# A nanobody against lumazine synthase, swap by swap

The surface this nanobody covers on its target, 6,7-dimethyl-8-ribityllumazine synthase, is mostly helical and mixes exposed hydrophobic side chains with charged ones.

Target sequence: MGQTFEGHLVAEGLKVGIVVGRFNEFITSKLLGGAEDALRRHGASEADVDVAWVPGAFEIPFAAKKMAESGKYDAIITLGTVIRGSTPHFDYVCNEVAKGVGALNMSTGIPVIFGVLTTDTIEQAVERAGTKAGNKGWEAAAAAIEMANLSKELSK

Starting nanobody: QVQLVESGGGLVQAGGSLRLSCAASGFTISTHNFWWYRQAPGKEREWVAAINARGDQTWYADSVKGRFTISRDNAKNTVYLQMNSLKPEDTAVYYCNVLVRRRGTLSTDYWGQGTQVTVSA

Residues are numbered sequentially along each chain, not by an antibody scheme. All structures and changes in binding here come from computation, not experiment.

One target helix presents F26, K30, E36 and R40, with E46 in the loop beyond it. Another presents I122, E123 and V126. The nanobody gathers W35, W47, A50 and W59 around the target's F26, while its CDR3 runs from K30 toward E46. Each candidate is made from the incumbent, the best design so far, and all swaps are in the nanobody.

## 1. D109->Y

How does D109->Y stack up against the incumbent, the starting design? Its predicted binding falls far behind. D109, in CDR3, forms a salt bridge with the target's K30, and with tyrosine there the nanobody finds no reliable placement. Trading a small counter-charge for a bulky neutral ring is a plausible cause. The starting design stays.

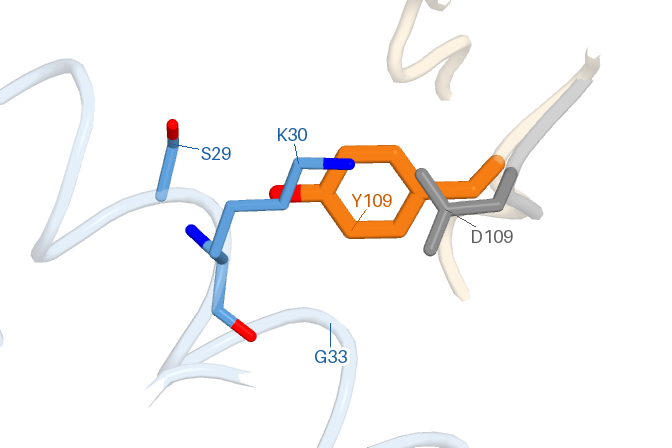
D109->Y is laid onto the earlier pose near target S29, K30 and G33, with the old side chain gray, the new one orange and the target's residues blue. Each close-up shows one of several predicted models, with close polar atoms joined by dashes; some don't hold up in repeat predictions, and the text doesn't count them.

## 2. W35->I and L106->H

What becomes of binding with W35->I and L106->H? It is predicted to be about unchanged. In CDR1, isoleucine keeps tryptophan's contact with target F26 but loses K30 and a hydrogen bond to the F26 backbone. In CDR3, leucine lies against target E36, R40 and E46, whereas histidine meets only R40. New contacts may compensate, as the nanobody's N33 reaches target E25 and F26 and its W59 reaches I122. Neither swap is kept.

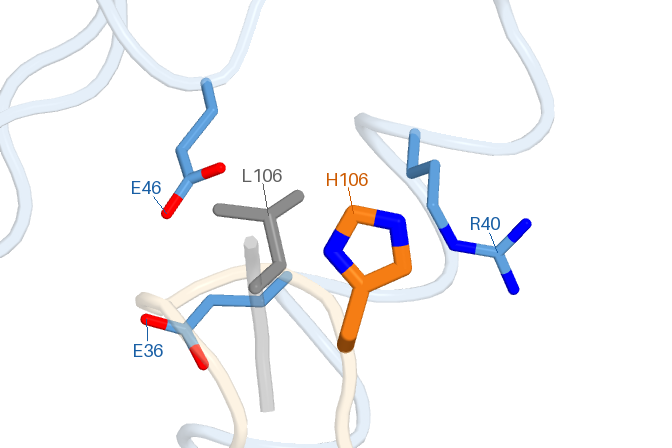
L106->H is shown with target E36, R40 and E46.

## 3. L106->F and S107->F

Is the candidate with L106->F and S107->F worth pursuing? Yes, it is predicted to bind far better. F106 keeps leucine's target partners, extends to V49 and adds a backbone hydrogen bond to E46. F107 gives up serine's side-chain hydrogen bond to target E36, keeps the backbone one, and settles against L32. Both rings probably bury more nonpolar surface, though we cannot divide the credit. This becomes the incumbent.

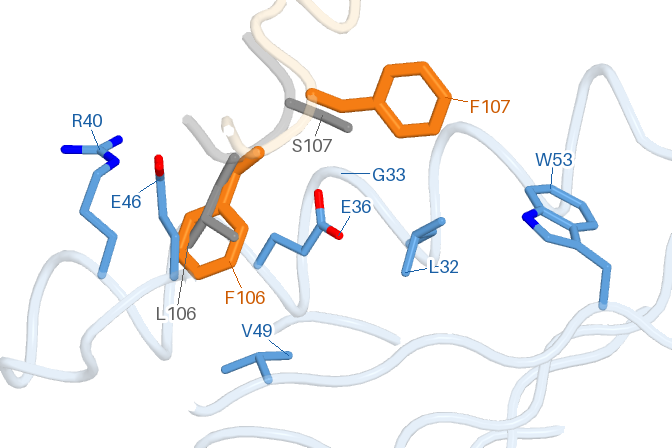
L106->F and S107->F are shown with target L32, G33, E36, R40, E46, V49 and W53.

## 4. L99->T and G104->L

Would L99->T with G104->L, both in CDR3, make binding worse or better? Far worse, by prediction. L99 rests against target S29 and K30, and threonine replaces that packing with a hydrogen bond to K30. G104 only grazes target E46, and leucine there finds no lasting partner. Lost nonpolar cover or lost glycine flexibility could be responsible. Both swaps are dropped.

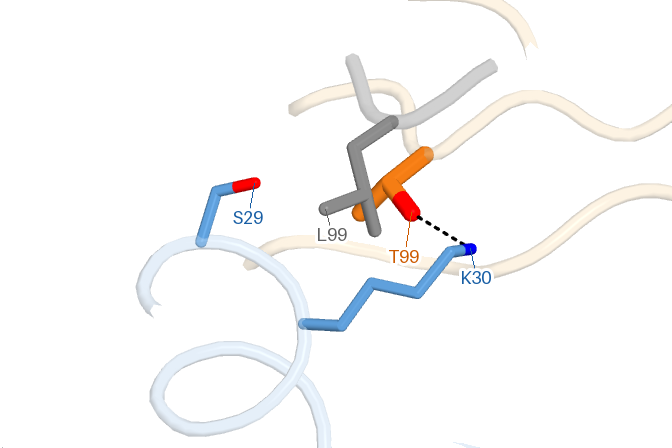
L99->T is shown with target S29 and K30.

## 5. N33->A and F106->Y

How does the candidate with N33->A and F106->Y bind compared with the incumbent? Much more weakly, the prediction says. N33, in CDR1, brushes target E25, F26 and S29, and alanine loses even that. Y106 keeps most of phenylalanine's contacts and adds a hydrogen bond to the backbone of target A44, but loses V49. The hydroxyl may draw the ring away from that valine, although either swap could carry the cost. The incumbent stands.

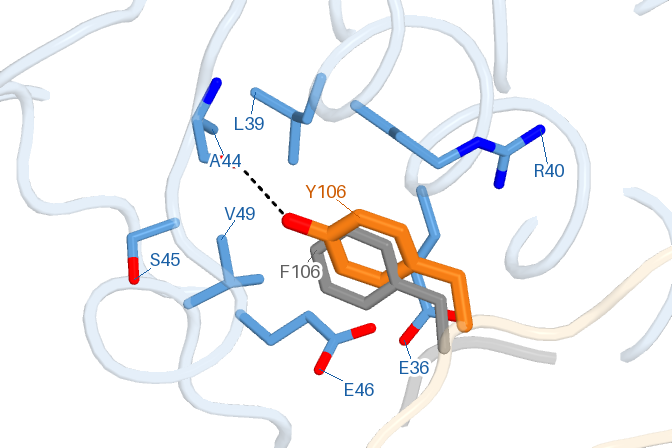
F106->Y is shown with target E36, L39, R40, A44, S45, E46 and V49.

## 6. F106->P

Would F106->P strengthen the nanobody's grip? No, it is expected to weaken it. Proline still meets target E36 and R40 but loses V49 and E46, including the backbone hydrogen bond. It is short and has no backbone NH to donate, which could account for both losses. F106 stays.

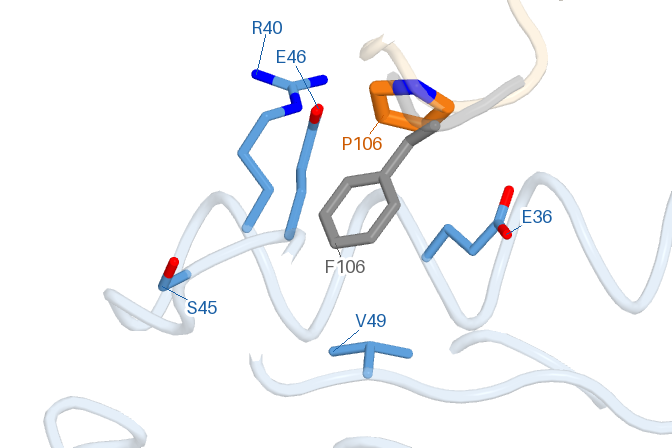
F106->P is shown with target E36, R40, S45, E46 and V49.

## 7. F107->K

Where does F107->K stand against the incumbent? Behind it in predicted binding. Lysine keeps the backbone hydrogen bond to target E36 but loses the packing against L32, and it forms no salt bridge in return. A new backbone hydrogen bond from the nanobody's T105 to target E46 is apparently too little compensation. The site seems to prefer a hydrophobic side chain, and F107 stays.

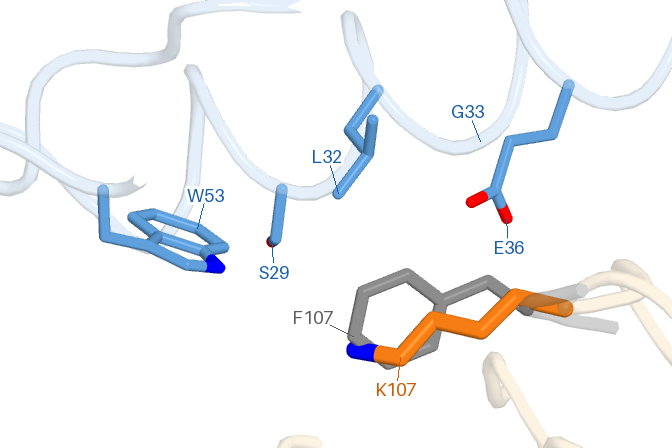
F107->K is shown with target S29, L32, G33, E36 and W53.

## 8. L99->I and F106->G

What do L99->I and F106->G do to binding? They are predicted to impair it severely. Isoleucine holds on to target K30 but loses S29. Glycine, with no side chain, reduces the broad contact at 106 to a faint touch on target E36, although the nanobody's G104 gains a backbone hydrogen bond to E46. Removing the ring looks like the larger loss, but the pairing prevents a firm verdict. Neither swap is kept.

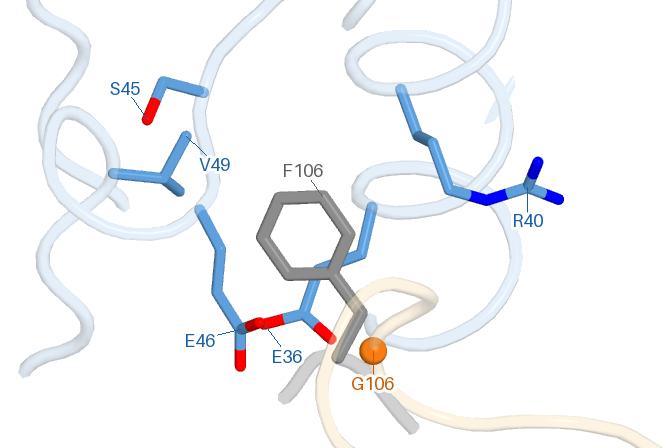
F106->G is shown with target E36, R40, S45, E46 and V49.

## 9. T105->R and T108->N

Do T105->R and T108->N, both in CDR3, make a candidate worth pursuing? Yes, its modelled binding is better. Threonine at 105 scarcely reaches target E46, whereas arginine lies against it and forms a salt bridge. Position 108 has no stable target contact before or after. The charge pair is the visible explanation, though neither swap is tried alone. Both pass into the new incumbent.

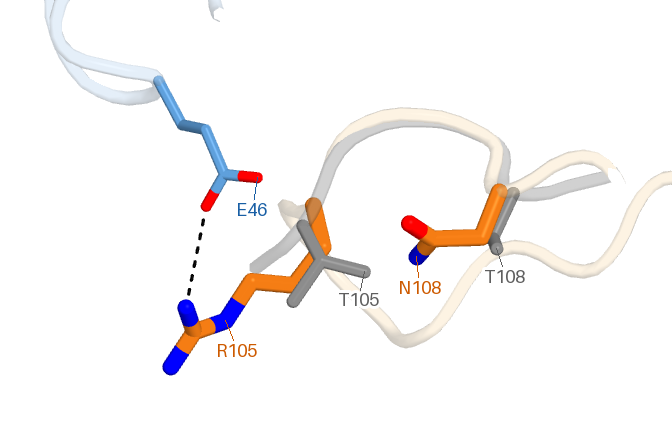
T105->R and T108->N are shown with target E46.

## 10. L99->E

Suppose we make L99->E: is binding worse or better? It is computed to be far worse. Glutamate still lies against target K30, forms a salt bridge with it, and trades packing on S29 for a hydrogen bond. The nanobody's W47 also gains target F26 and loses E123. The new bonds look attractive, but they may not repay the cost of stripping water from a charge placed where leucine sat. L99 stays.

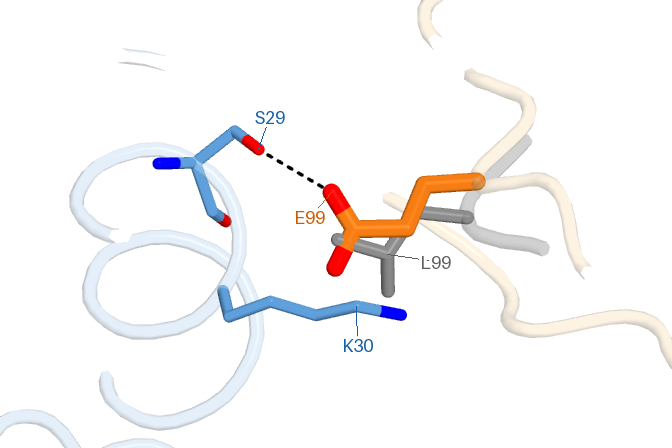
L99->E is shown with target S29 and K30.

## 11. A50->P and F106->G

With A50->P and F106->G, how tightly does the nanobody bind compared with the incumbent? Far less tightly, by prediction. The candidate has no trustworthy pose, so we know only what is removed: the contact of A50, in CDR2, with target F26, and the ring that spans target E36 to V49. Proline might also distort the local backbone. Both swaps are dropped.

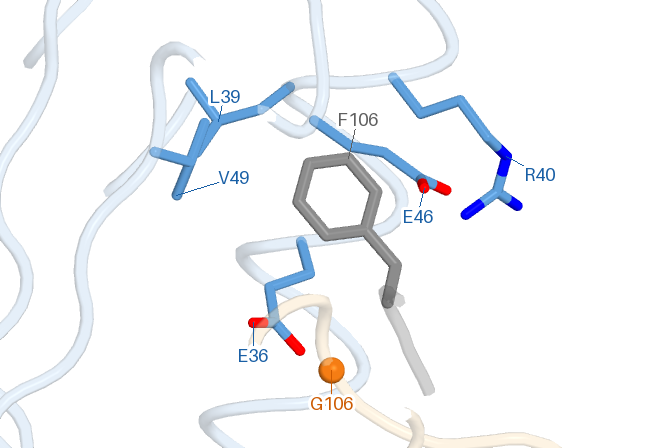
F106->G is shown with target E36, L39, R40, E46 and V49.

## 12. F106->Y

Would F106->Y on its own tighten the grip? No, the predicted grip is much weaker. Tyrosine keeps target E36 and E46 but loses R40, V49 and the backbone hydrogen bond, and the neighbouring R105 stops packing against E46. Here the hydroxyl alone separates candidate from incumbent, which suggests that the ring's tip sits poorly when made longer and polar. F106 stays.

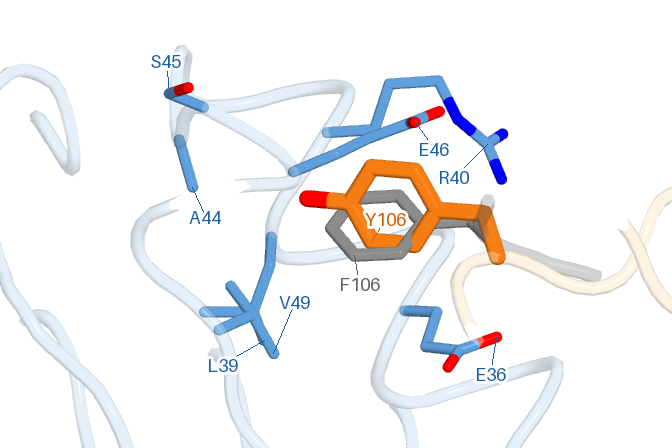
F106->Y is shown with target E36, L39, R40, A44, S45, E46 and V49.

## 13. F107->I

How does F107->I compare with the incumbent? It comes out ahead in predicted binding. Like phenylalanine in the incumbent, isoleucine lies against target L32 and G33 and keeps the backbone hydrogen bond to E36. Nearby, F106 gains target S45 while R105 loses its packing on E46. The contacts do not clearly explain the gain, though a compact hydrophobe may fit the helix more comfortably. This is the new incumbent.

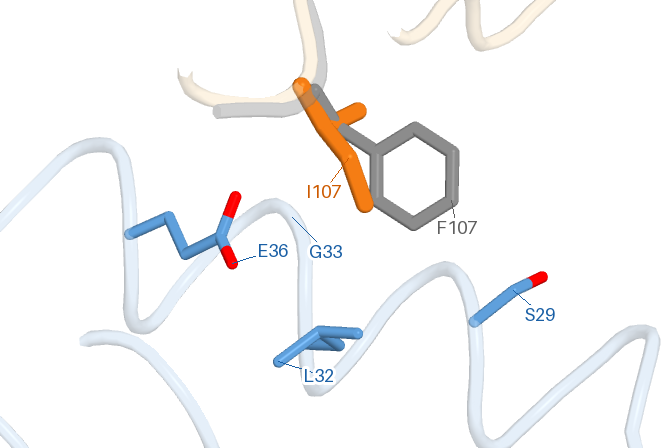
F107->I is shown with target S29, L32, G33 and E36.

## 14. N33->D and G104->L

What is the effect of N33->D with G104->L? Predicted binding is impaired. In the incumbent, N33 hydrogen-bonds to target E25, and aspartate instead puts a negative charge beside that glutamate. Leucine at 104, like glycine, hardly touches target E46. Repulsion is a likely contributor, but a cost from replacing glycine cannot be excluded. The incumbent stands.

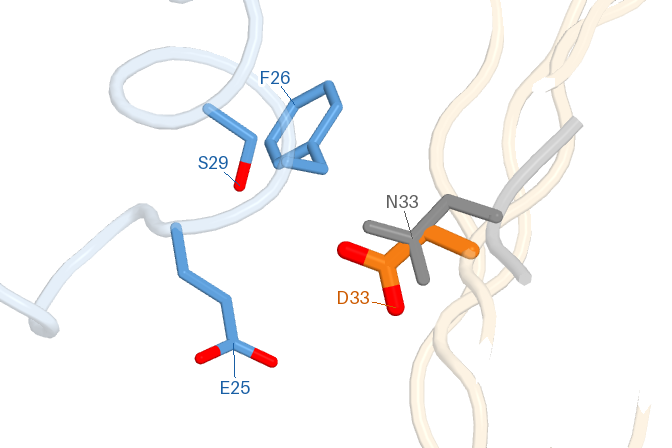
N33->D is shown with target E25, F26 and S29.

## 15. N97->L and L99->R

Is there reason to pursue N97->L with L99->R? No, this candidate is predicted to bind far worse, and no dependable pose emerges. In the incumbent, these CDR3 residues both engage target K30, N97 by a hydrogen bond and L99 by packing. Leucine's side chain cannot make that bond, and arginine would bring a like charge near the lysine, so either could be at fault. Neither is kept.

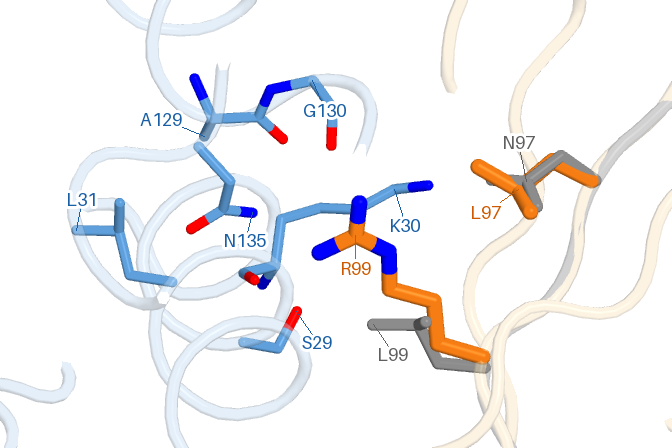
N97->L and L99->R are laid onto the earlier pose near target S29, K30, L31, A129, G130 and N135.

## 16. W59->Y and R105->N

If we make W59->Y and R105->N, does binding get worse or better? Much worse, according to the prediction. In CDR2, tyrosine meets target F26 as tryptophan does. R105 by now only skims target E46, as does asparagine, but F106 loses its backbone hydrogen bond to E46. A smaller ring or a shifted loop may matter, yet these modest changes do not fully explain so large a drop. The incumbent stays.

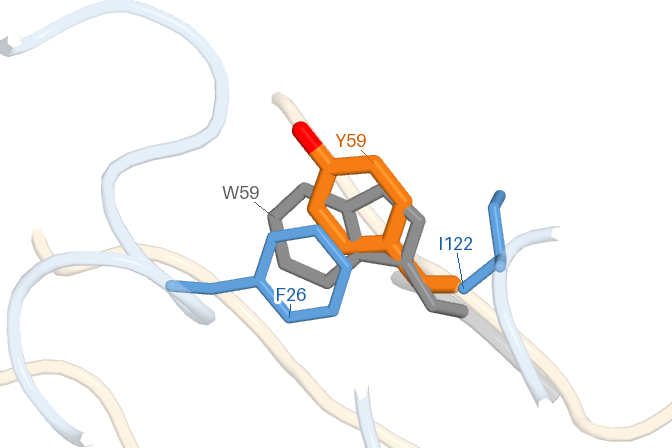
W59->Y is shown with target F26 and I122.

## What this target wants from a binder

The best design is candidate 13, carrying T105->R, L106->F, S107->I and T108->N. It is predicted to bind far better than the start, with a confidently modelled interface.

Final nanobody: QVQLVESGGGLVQAGGSLRLSCAASGFTISTHNFWWYRQAPGKEREWVAAINARGDQTWYADSVKGRFTISRDNAKNTVYLQMNSLKPEDTAVYYCNVLVRRRGRFINDYWGQGTQVTVSA

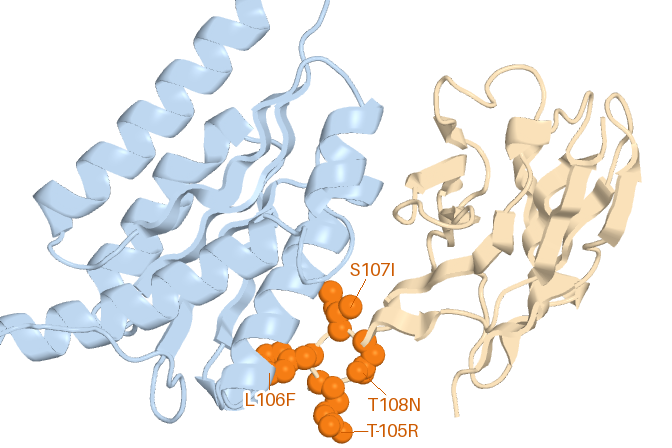
The final complex is shown with the target pale blue, the nanobody pale orange and the side chains that differ from the start as orange spheres.

The predictions favor a hydrophobic pair in CDR3. Position 106 does best with phenylalanine, which reaches across target E36, R40, S45 and E46 to V49, while tyrosine and proline each lose ground. Position 107 does best with isoleucine against target L32 and G33. Both positions also anchor the loop through backbone hydrogen bonds.

Around the target's K30, the predictions favor keeping L99 for packing, N97 for its hydrogen bond, and D109 over tyrosine. The R105 and N108 pair also helps, although the salt bridges of R105 and D109 are not among the final contacts. Elsewhere, W35, A50 and W59 surround target F26, W47 covers I122, E123 and V126, R101 pairs with E36, and the neutral N33 bonds to E25. None of these last positions is tested alone.

The swaps to avoid on these predictions are glutamate at 99, lysine at 107, and a hydroxyl or a much smaller residue at 106. An acid beside target E25 is also suspect. Although this surface is rich in charge, a new polar bond repeatedly fails to make up for lost hydrophobic packing.